Substitutions in a nanobody directed at a prophage protein

The starting design is a nanobody modeled with CDR1 against a hydrophobic patch of its target, a prophage protein, and CDR2 and CDR3 along a neighboring acidic stretch. All structures, and all gains, losses and neutral effects, are computed rather than measured.

Target sequence: MEKKVIIGGKEVRLVSSGATPIFYKNAFKADFFEDFGEIMEIADTASKAKKGQEMKALLPMFKSGQIAKLYNFMWVYAKNADQSIKPLDEWIESFDEFPLFDFLQELMDLMMSSITTKKG

Starting nanobody: EVQLVESGGGVVQPGGSLRLSCAASGFFLVLYNMYWYRQAAGIERELIARIRLTGRLEYVDSVKGRFTISRDNSENTMYLQMNSLRAEDTGLYYCAKRTHRYGEGSYGIWGQGTLVTVSS

The predicted pose of the binder on its target:
């Protein structure tokens, strides 16, 4: 699956593959499926928030480090699409803004395709 | 509804300390590079400090070692701790972010400023 998003005025390609859980583990020393569960919690909180109260509902998640997991997933899918991108911190610093919640649905679609991919 | 509000300015003796706050509303502060500027009377605004998306801190030479930028993401607030203040630090202090509009350039979004006066 491939998605395209605009981040800080730049087009970013995102590609899923069946090997993504292994690449995630190698890159971040973290379990893909455990971190996937944390992203699902963020998405659930956002979907349940009343209109105009999304920030209030999501701000506490910055304390827990859950938002950092969103960067990890974004990077791994960007790396799948373009092997020349820099390591996570350097890559993020190429942007002056990274509005994660603007493309949360695109990210969720990629994550689901990574765990449900079948030989076609 | 994007807004930045600075506070914490005041009158202090040389060698003293102040802590400035920059409260953000309408956006998640942690998802943007954030900046501190100051403006002395009769002089153009000057950039003095930046916190990057990654949390990396950058300072101009004139404040390095005396000023420390930090943020509290769960309160959507950025801070500037100013130590060893000097008369030349007197001025109006602003926090800022950049935003991309209409897919072309970036625009600065500024607070109202908070006045710091260093006098004996």
């Amino acid at each position: 699956m491939e998605k395209k998003v605009i981040i800080g005025g730049k087009e970013v390609r995102l590609v899923s593959s069946g090997a993504t859980p292994i690449f995630y583990k190698n890159a971040f020393k973290a379990d893909f499926f455990e971190d996937f569960g944390e992203i699902m919690e963020i998405a659930d909180t956002a979907s349940k928030a009343k209109k105009g109260q999304e920030m209030k509902a999501l701000l506490p998640m910055f304390k827990s480090g859950q938002i950092a997991k969103l960067y990890n997933f974004m990077w791994v899918y960007a790396k799948n699409a373009d092997q020349s991108i820099k390591p996570l911190d350097e890559w993020i610093e190429s942007f002056d803004e990274f509005p994660l919640f603007d493309f949360l649905q695109e990210l969720m679609d990629l994550m689901m395709s990574s765990i449900t991919t079948k030989k076609g | 509804e994007v807004q930045l509000v600075e506070s914490g300015g005041g009158v202090v003796q040389p060698g003293g300390s102040l802590r400035l706050s920059c409260a953000a509303s309408g956006f998640f502060l942690v998802l943007y590079n954030m900046y501190w500027y100051r403006q002395a009377a009769g002089i153009e605004r000057e950039l003095i400090a930046r916190i990057r998306l990654t949390g990396r801190l950058e300072y101009v030479d004139s404040v390095k070692g005396r000023f420390t930028i930090s943020r509290d993401n769960s309160e959507n607030t950025m801070y500037l701790q100013m130590n060893s203040l000097r008369a030349e630090d007197t001025g109006l202090y602003y926090c800022a972010k950049r935003t991309h509009r209409y897919g072309e350039g970036s625009y600065g979004i500024w607070g109202q400023g908070t006045l710091v006066t260093v006098s004996s």

Numbering is sequential along each chain and follows no antibody scheme. Binder Phe28, Val30 and Leu31 cover the patch around target Phe62 and Phe101. Binder Arg52, Thr54 and Arg56 surround target Glu93, while binder Asn33 and His100 meet target Asp96. Each step alters the template, the best nanobody so far.

1. F27L shortens a CDR1 residue that only grazes target Met55. As modeled, it appears to impair binding. Leu27 is equally peripheral, and binder Lys97 gains a salt bridge to target Glu97, so the contacts do not explain the loss.

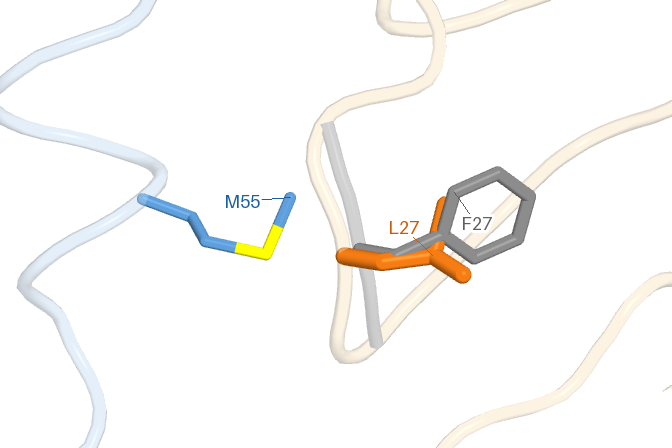
F27L beside target Met55, with the old side chain gray, the new one orange and target residues blue. Dashes in these pictures mark polar contacts in a single prediction; the description keeps to bonds found in a majority of the models.

2. F28Y adds a hydroxyl to the CDR1 ring lying against target Met55, Leu58, Leu59, Phe62 and Phe101. The predicted outcome is essentially no change, and Phe28 stays. Tyr28 keeps this packing and hydrogen-bonds to the backbone of target Glu54 and Met55, perhaps only repaying the cost of desolvating its hydroxyl.

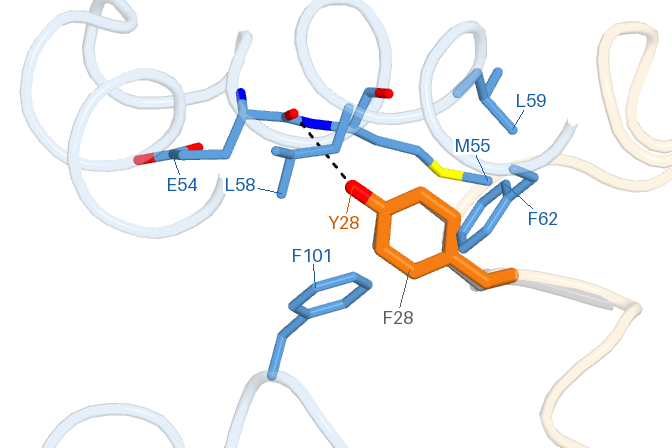
F28Y with target Glu54, Met55, Leu58, Leu59, Phe62 and Phe101.

3. F27G removes the side chain that brushes target Met55. The calculation suggests a boost to binding, and Gly27 enters the template. Glycine makes little contact itself, but binder Tyr35 gains a hydrogen bond to target Asp96 and binder Lys97 a salt bridge to target Glu97, while binder Leu31 leaves target Pro99. A more flexible backbone may let CDR1 settle better.

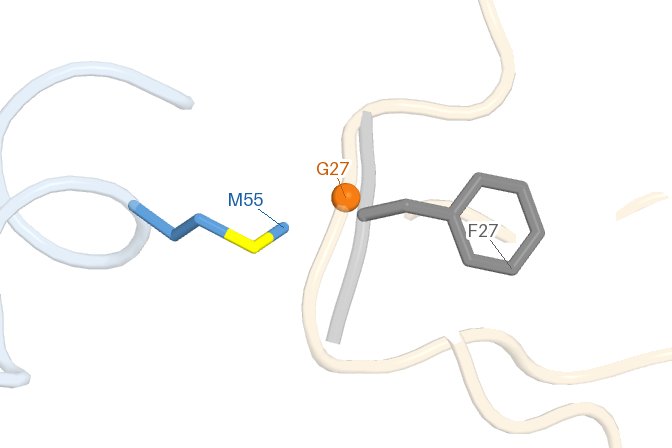
F27G beside target Met55.

4. L53F and H100S alter CDR2 and CDR3. Binder Leu53 rests on target Ile92, Phe95, Glu97 and Phe98, while binder His100 touches target Gly8 and hydrogen-bonds to Asp96 and Glu97. The modeled pair appears to impair binding severely and is dropped. No reliable pose emerges, and this step cannot apportion the loss.

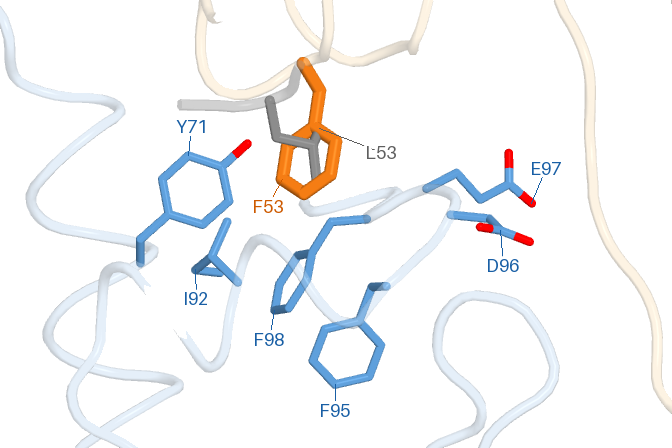
L53F with target Tyr71, Ile92 and Phe95 through Phe98.

5. R56N replaces the CDR2 arginine that forms a salt bridge with target Glu93. The predicted outcome is a large loss. The variant cannot be placed with confidence, but short, neutral asparagine presumably lacks the reach and charge that suit this glutamate.

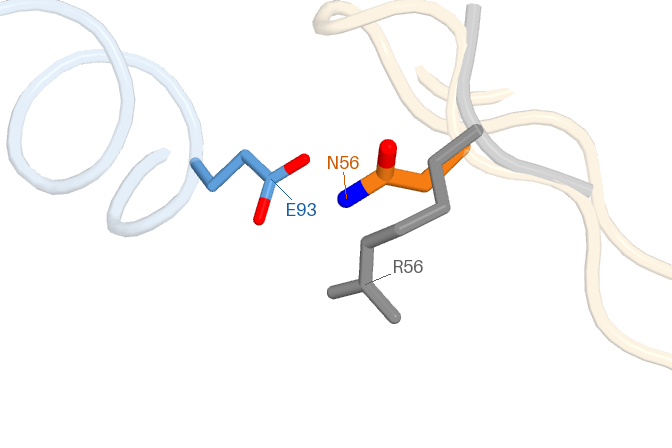
R56N laid onto the earlier design's pose, beside target Glu93.

6. L53F alone enlarges the residue nestled among target Ile92, Phe95, Glu97 and Phe98. By computation, it greatly compromises binding. The pose is again uncertain. This substitution suffices for a loss like that in step 4, possibly because a rigid ring does not fit the space leucine occupies.

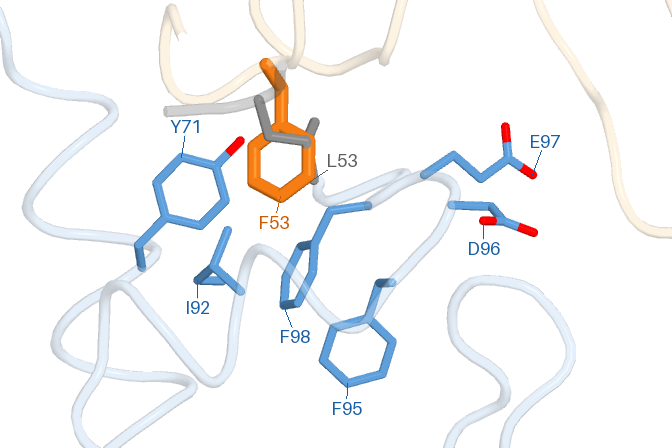
L53F among target Tyr71, Ile92 and Phe95 through Phe98.

7. L31F enlarges a CDR1 residue that touches target Leu100 and Phe101 and shares a backbone hydrogen bond with target Phe98. In the model it enhances binding, and it is carried forward. Phe31 keeps those contacts and adds packing against target Phe62, Ile67, Phe98 and Pro99. Fuller occupation of this hydrophobic pocket probably outweighs the lost bond between binder Tyr35 and target Asp96.

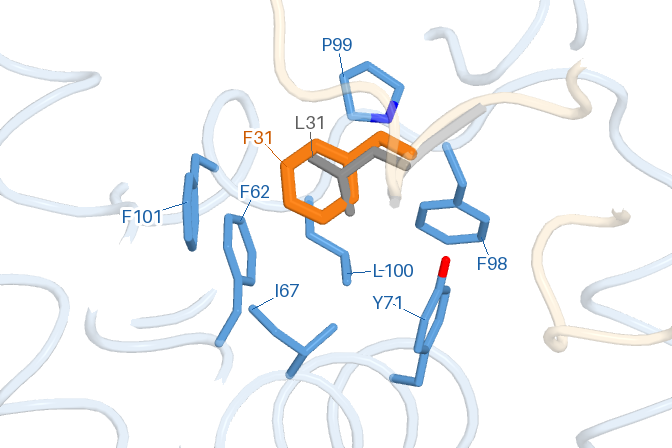
L31F with target Phe62, Ile67, Tyr71 and Phe98 through Phe101.

8. Y102F removes the hydroxyl from a CDR3 ring resting on target Ile6. Predicted engagement is about the same, so Tyr102 stays. The new ring touches target Ile6 and Glu11, and the hydroxyl seems dispensable.

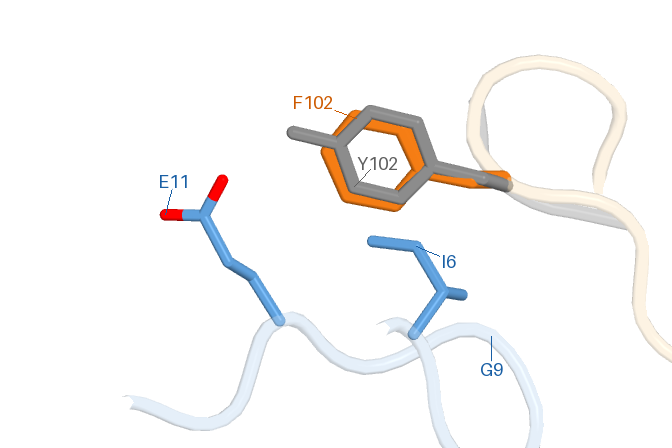
Y102F with target Ile6, Gly9 and Glu11.

9. L53Y changes the leucine against target Ile92, Phe95 and Glu97, and T99D changes a CDR3 threonine that skims target Glu97. Together they are predicted to compromise binding badly, leaving no dependable pose. Tyrosine may crowd the site, and aspartate may be repelled by the acidic surface, but neither effect is isolated.

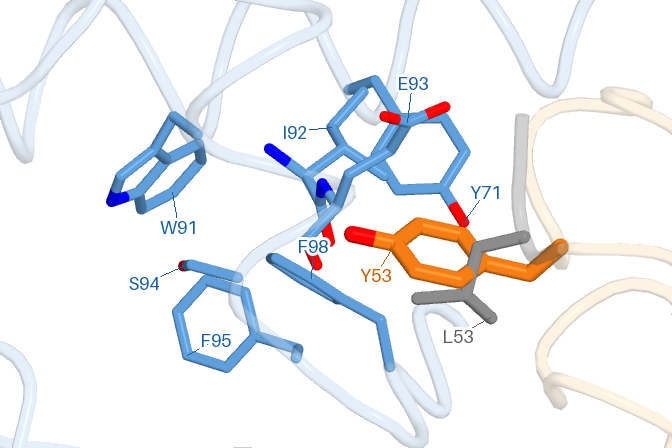
L53Y laid onto the earlier design's pose, with target Tyr71, Trp91 through Phe95, and Phe98.

10. F31R puts a charge in place of the ring contacting target Phe62, Ile67 and Phe98 through Phe101. As modeled, it appears to impair binding. Arg31 keeps the backbone bond and forms salt bridges with target Glu97 and Asp102, but packs only against Pro99, and binder Lys97 loses its own bridge. The new ion pairs evidently do not replace the hydrophobic burial.

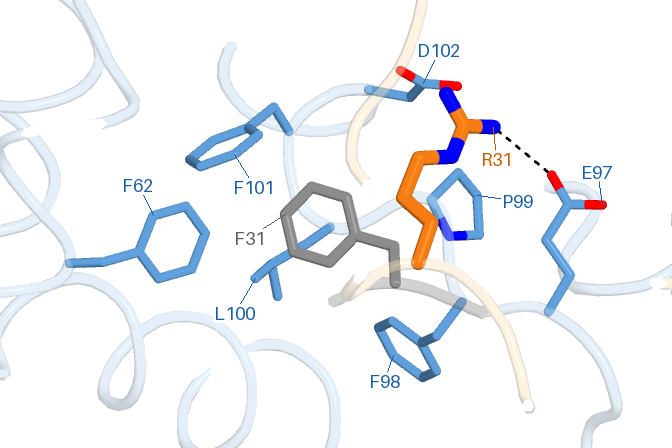
F31R with target Phe62 and Glu97 through Asp102.

11. R56P exchanges the arginine paired with target Glu93 for proline. The computed outcome is a large loss. Pro56 makes no lasting contact, binder Arg52 loses its bond to the backbone of target Glu93, and binder Phe31 leaves target Ile67. Together with step 5, this suggests that the salt bridge matters, although proline may also distort CDR2.

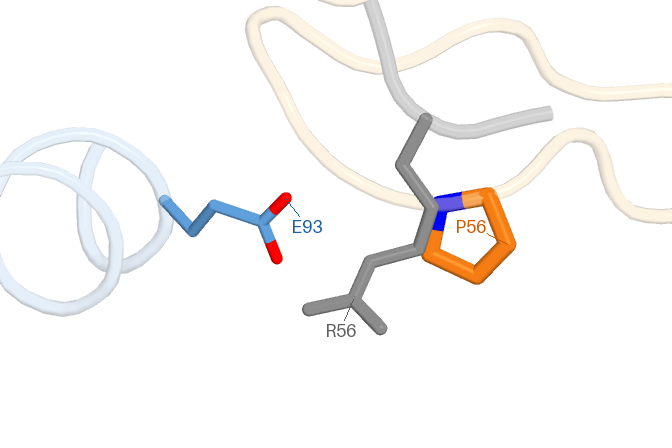
R56P beside target Glu93.

12. F31L shrinks the ring in the hydrophobic pocket, and H100S shrinks the histidine against target Gly8, Asp96 and Glu97. The calculation indicates greatly compromised binding. Leu31 no longer reaches target Phe62 or Ile67, Ser100 loses target Asp96, and binder Arg52 loses its bond to the target Glu93 backbone. Given step 7, poorer pocket filling probably contributes.

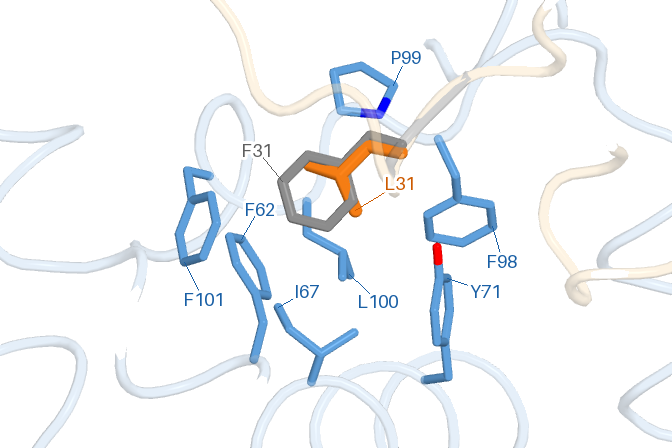
F31L with target Phe62, Ile67, Tyr71 and Phe98 through Phe101.

13. F28I and Y32K remove two CDR1 rings, the first against target Met55, Leu58, Leu59, Phe62 and Phe101, the second against target Glu97. Modeled together, they appear to impair binding severely. No trustworthy pose results. Loss of broad aromatic packing is a plausible cause, though either substitution could be responsible.

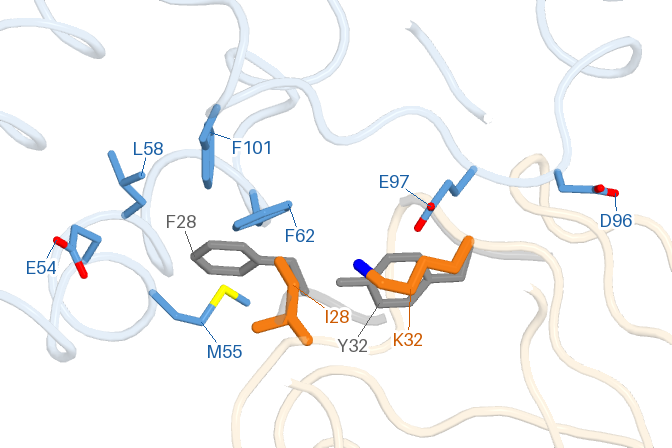
F28I and Y32K with target Glu54, Met55, Leu58, Phe62, Asp96, Glu97 and Phe101.

14. H100S alone replaces the histidine that touches target Gly8 and bonds to Asp96 and Glu97. The predicted outcome is little change, and His100 stays. Ser100 hydrogen-bonds to target Asp96 and the Gly9 backbone, which may offset the lost packing and a lost bond from binder Asn33 to target Asp96. The loss in step 12 therefore probably reflects F31L or the combination.

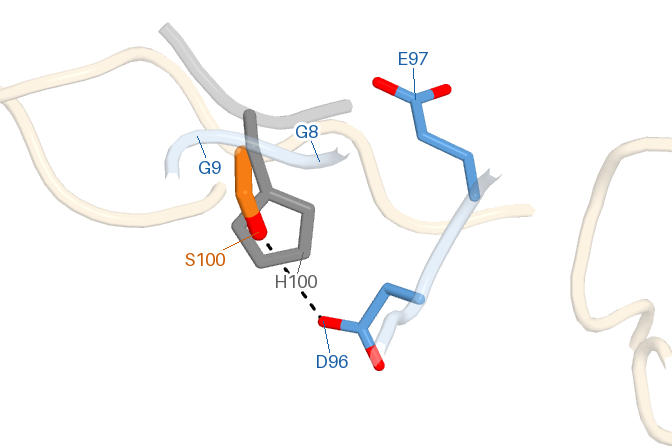
H100S with target Gly8, Gly9, Asp96 and Glu97.

15. R98Y and R101Q remove two CDR3 charges. Binder Arg98 now only grazes target Asp96 and Glu97, and binder Arg101 has no stable partner. By computation, the pair boosts binding, and both join the template. Tyr98 remains marginal and Gln101 brushes target Gly9, but binder Tyr35 now packs against and hydrogen-bonds to target Asp96. The benefit may be indirect and cannot be assigned to either substitution.

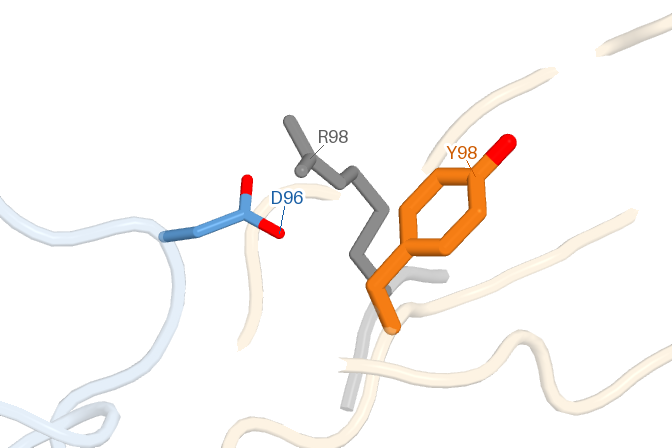
R98Y beside target Asp96.

16. G27F restores the starting ring where glycine skims target Met55. In the model it impairs binding. Phe27 adds little contact, and although binder Thr99 and His100 gain contacts, binder Tyr35 loses target Asp96 and binder Lys97 loses target Glu97. This mirrors step 3 and suggests an effect on how the loops sit.

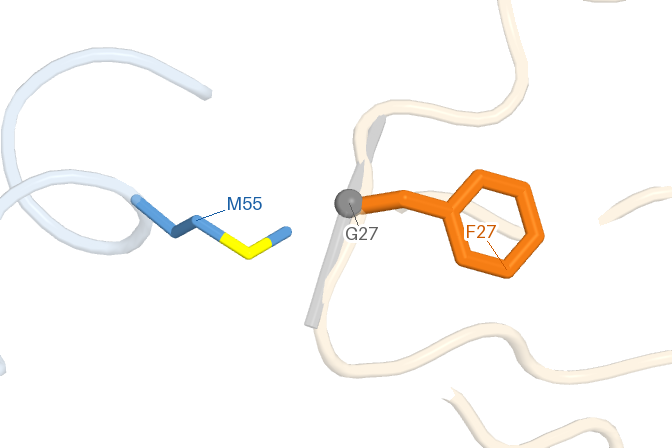
G27F beside target Met55.

17. F31W enlarges the ring contacting target Phe62, Ile67 and Phe98 through Phe101, while R52F replaces a CDR2 arginine holding target Glu93 by a salt bridge and a hydrogen bond. The predicted outcome is a large loss. Trp31 keeps the pocket contacts, but Phe52 loses both polar links, and binder Phe28 leaves target Leu58, Leu59 and Phe62. Crowding in CDR1, the missing charge, or both may be responsible.

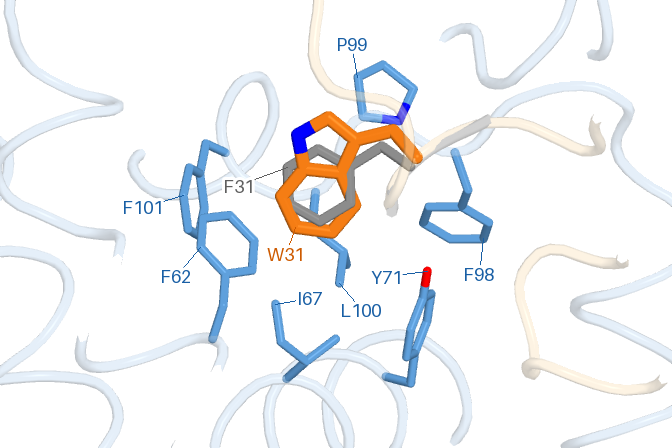
F31W with target Phe62, Ile67, Tyr71 and Phe98 through Phe101.

18. G27I places a branched side chain where glycine grazes target Met55. The calculation suggests compromised binding. Ile27 remains peripheral, while binder Asn33 and Tyr35 lose hydrogen bonds to target Asp96. Leucine, phenylalanine and isoleucine all trail glycine, consistent with a need for flexibility or little bulk.

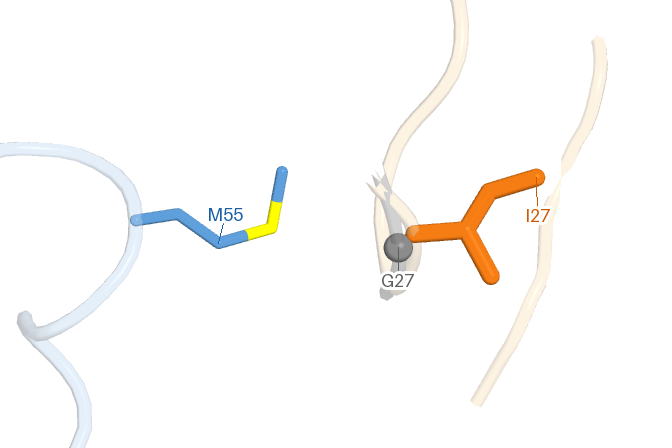
G27I beside target Met55.

19. T99S and H100S shorten adjacent CDR3 residues, the first skimming target Glu97 and the second engaging target Gly8, Asp96 and Glu97. The modeled pair appears to impair binding. Neither serine holds a steady contact, binder Tyr35 loses target Asp96, and binder Tyr102 loses target Ile6. H100S alone is neutral on an earlier template, so its tolerance may depend on neighboring residues.

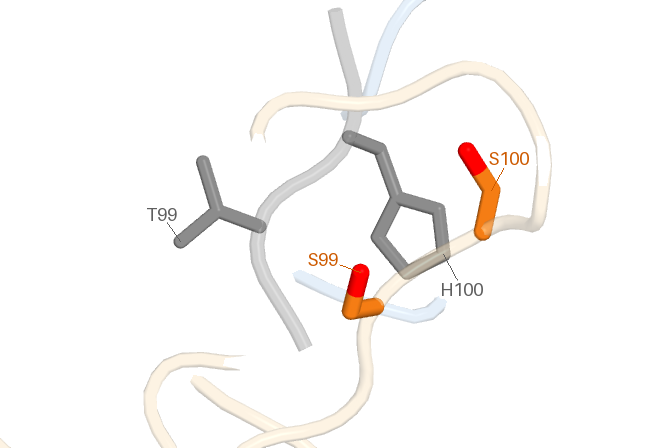
T99S and H100S, with the old binder laid onto the new pose.

The best design is the template from step 15, carrying F27G, L31F, R98Y and R101Q. It is predicted to bind far better than the start, with a confidently modeled interface.

Final nanobody: EVQLVESGGGVVQPGGSLRLSCAASGGFLVFYNMYWYRQAAGIERELIARIRLTGRLEYVDSVKGRFTISRDNSENTMYLQMNSLRAEDTGLYYCAKYTHQYGEGSYGIWGQGTLVTVSS

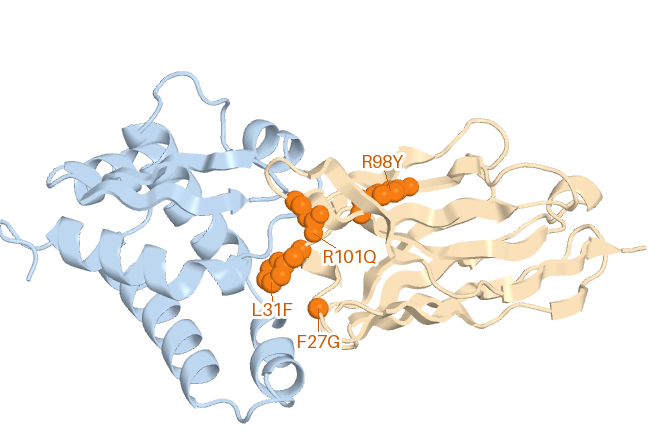
The final complex, with the target pale blue, the binder pale orange and side chains that differ from the start as orange spheres.

On this target's hydrophobic patch, the predictions favor two aromatic binder residues: phenylalanine or tyrosine at position 28 against the helix bearing target Met55 and Phe62, and phenylalanine at position 31 in the adjoining pocket. Along the acidic stretch, they favor binder Arg56, and probably Arg52, at target Glu93, with binder Leu53 against target Ile92 and Phe95. Binder Asn33, Tyr35, Lys97 and His100 supply polar contacts to target Asp96 and Glu97. Binder Gly27 and the Tyr98 and Gln101 pair are favored despite making little contact.

The predictions disfavor bulky hydrophobic residues at binder position 27, leucine or arginine at 31, an aromatic ring at 53, and loss of the arginine at 56. Positive charge appears useful where it reaches an acidic partner without sacrificing hydrophobic packing.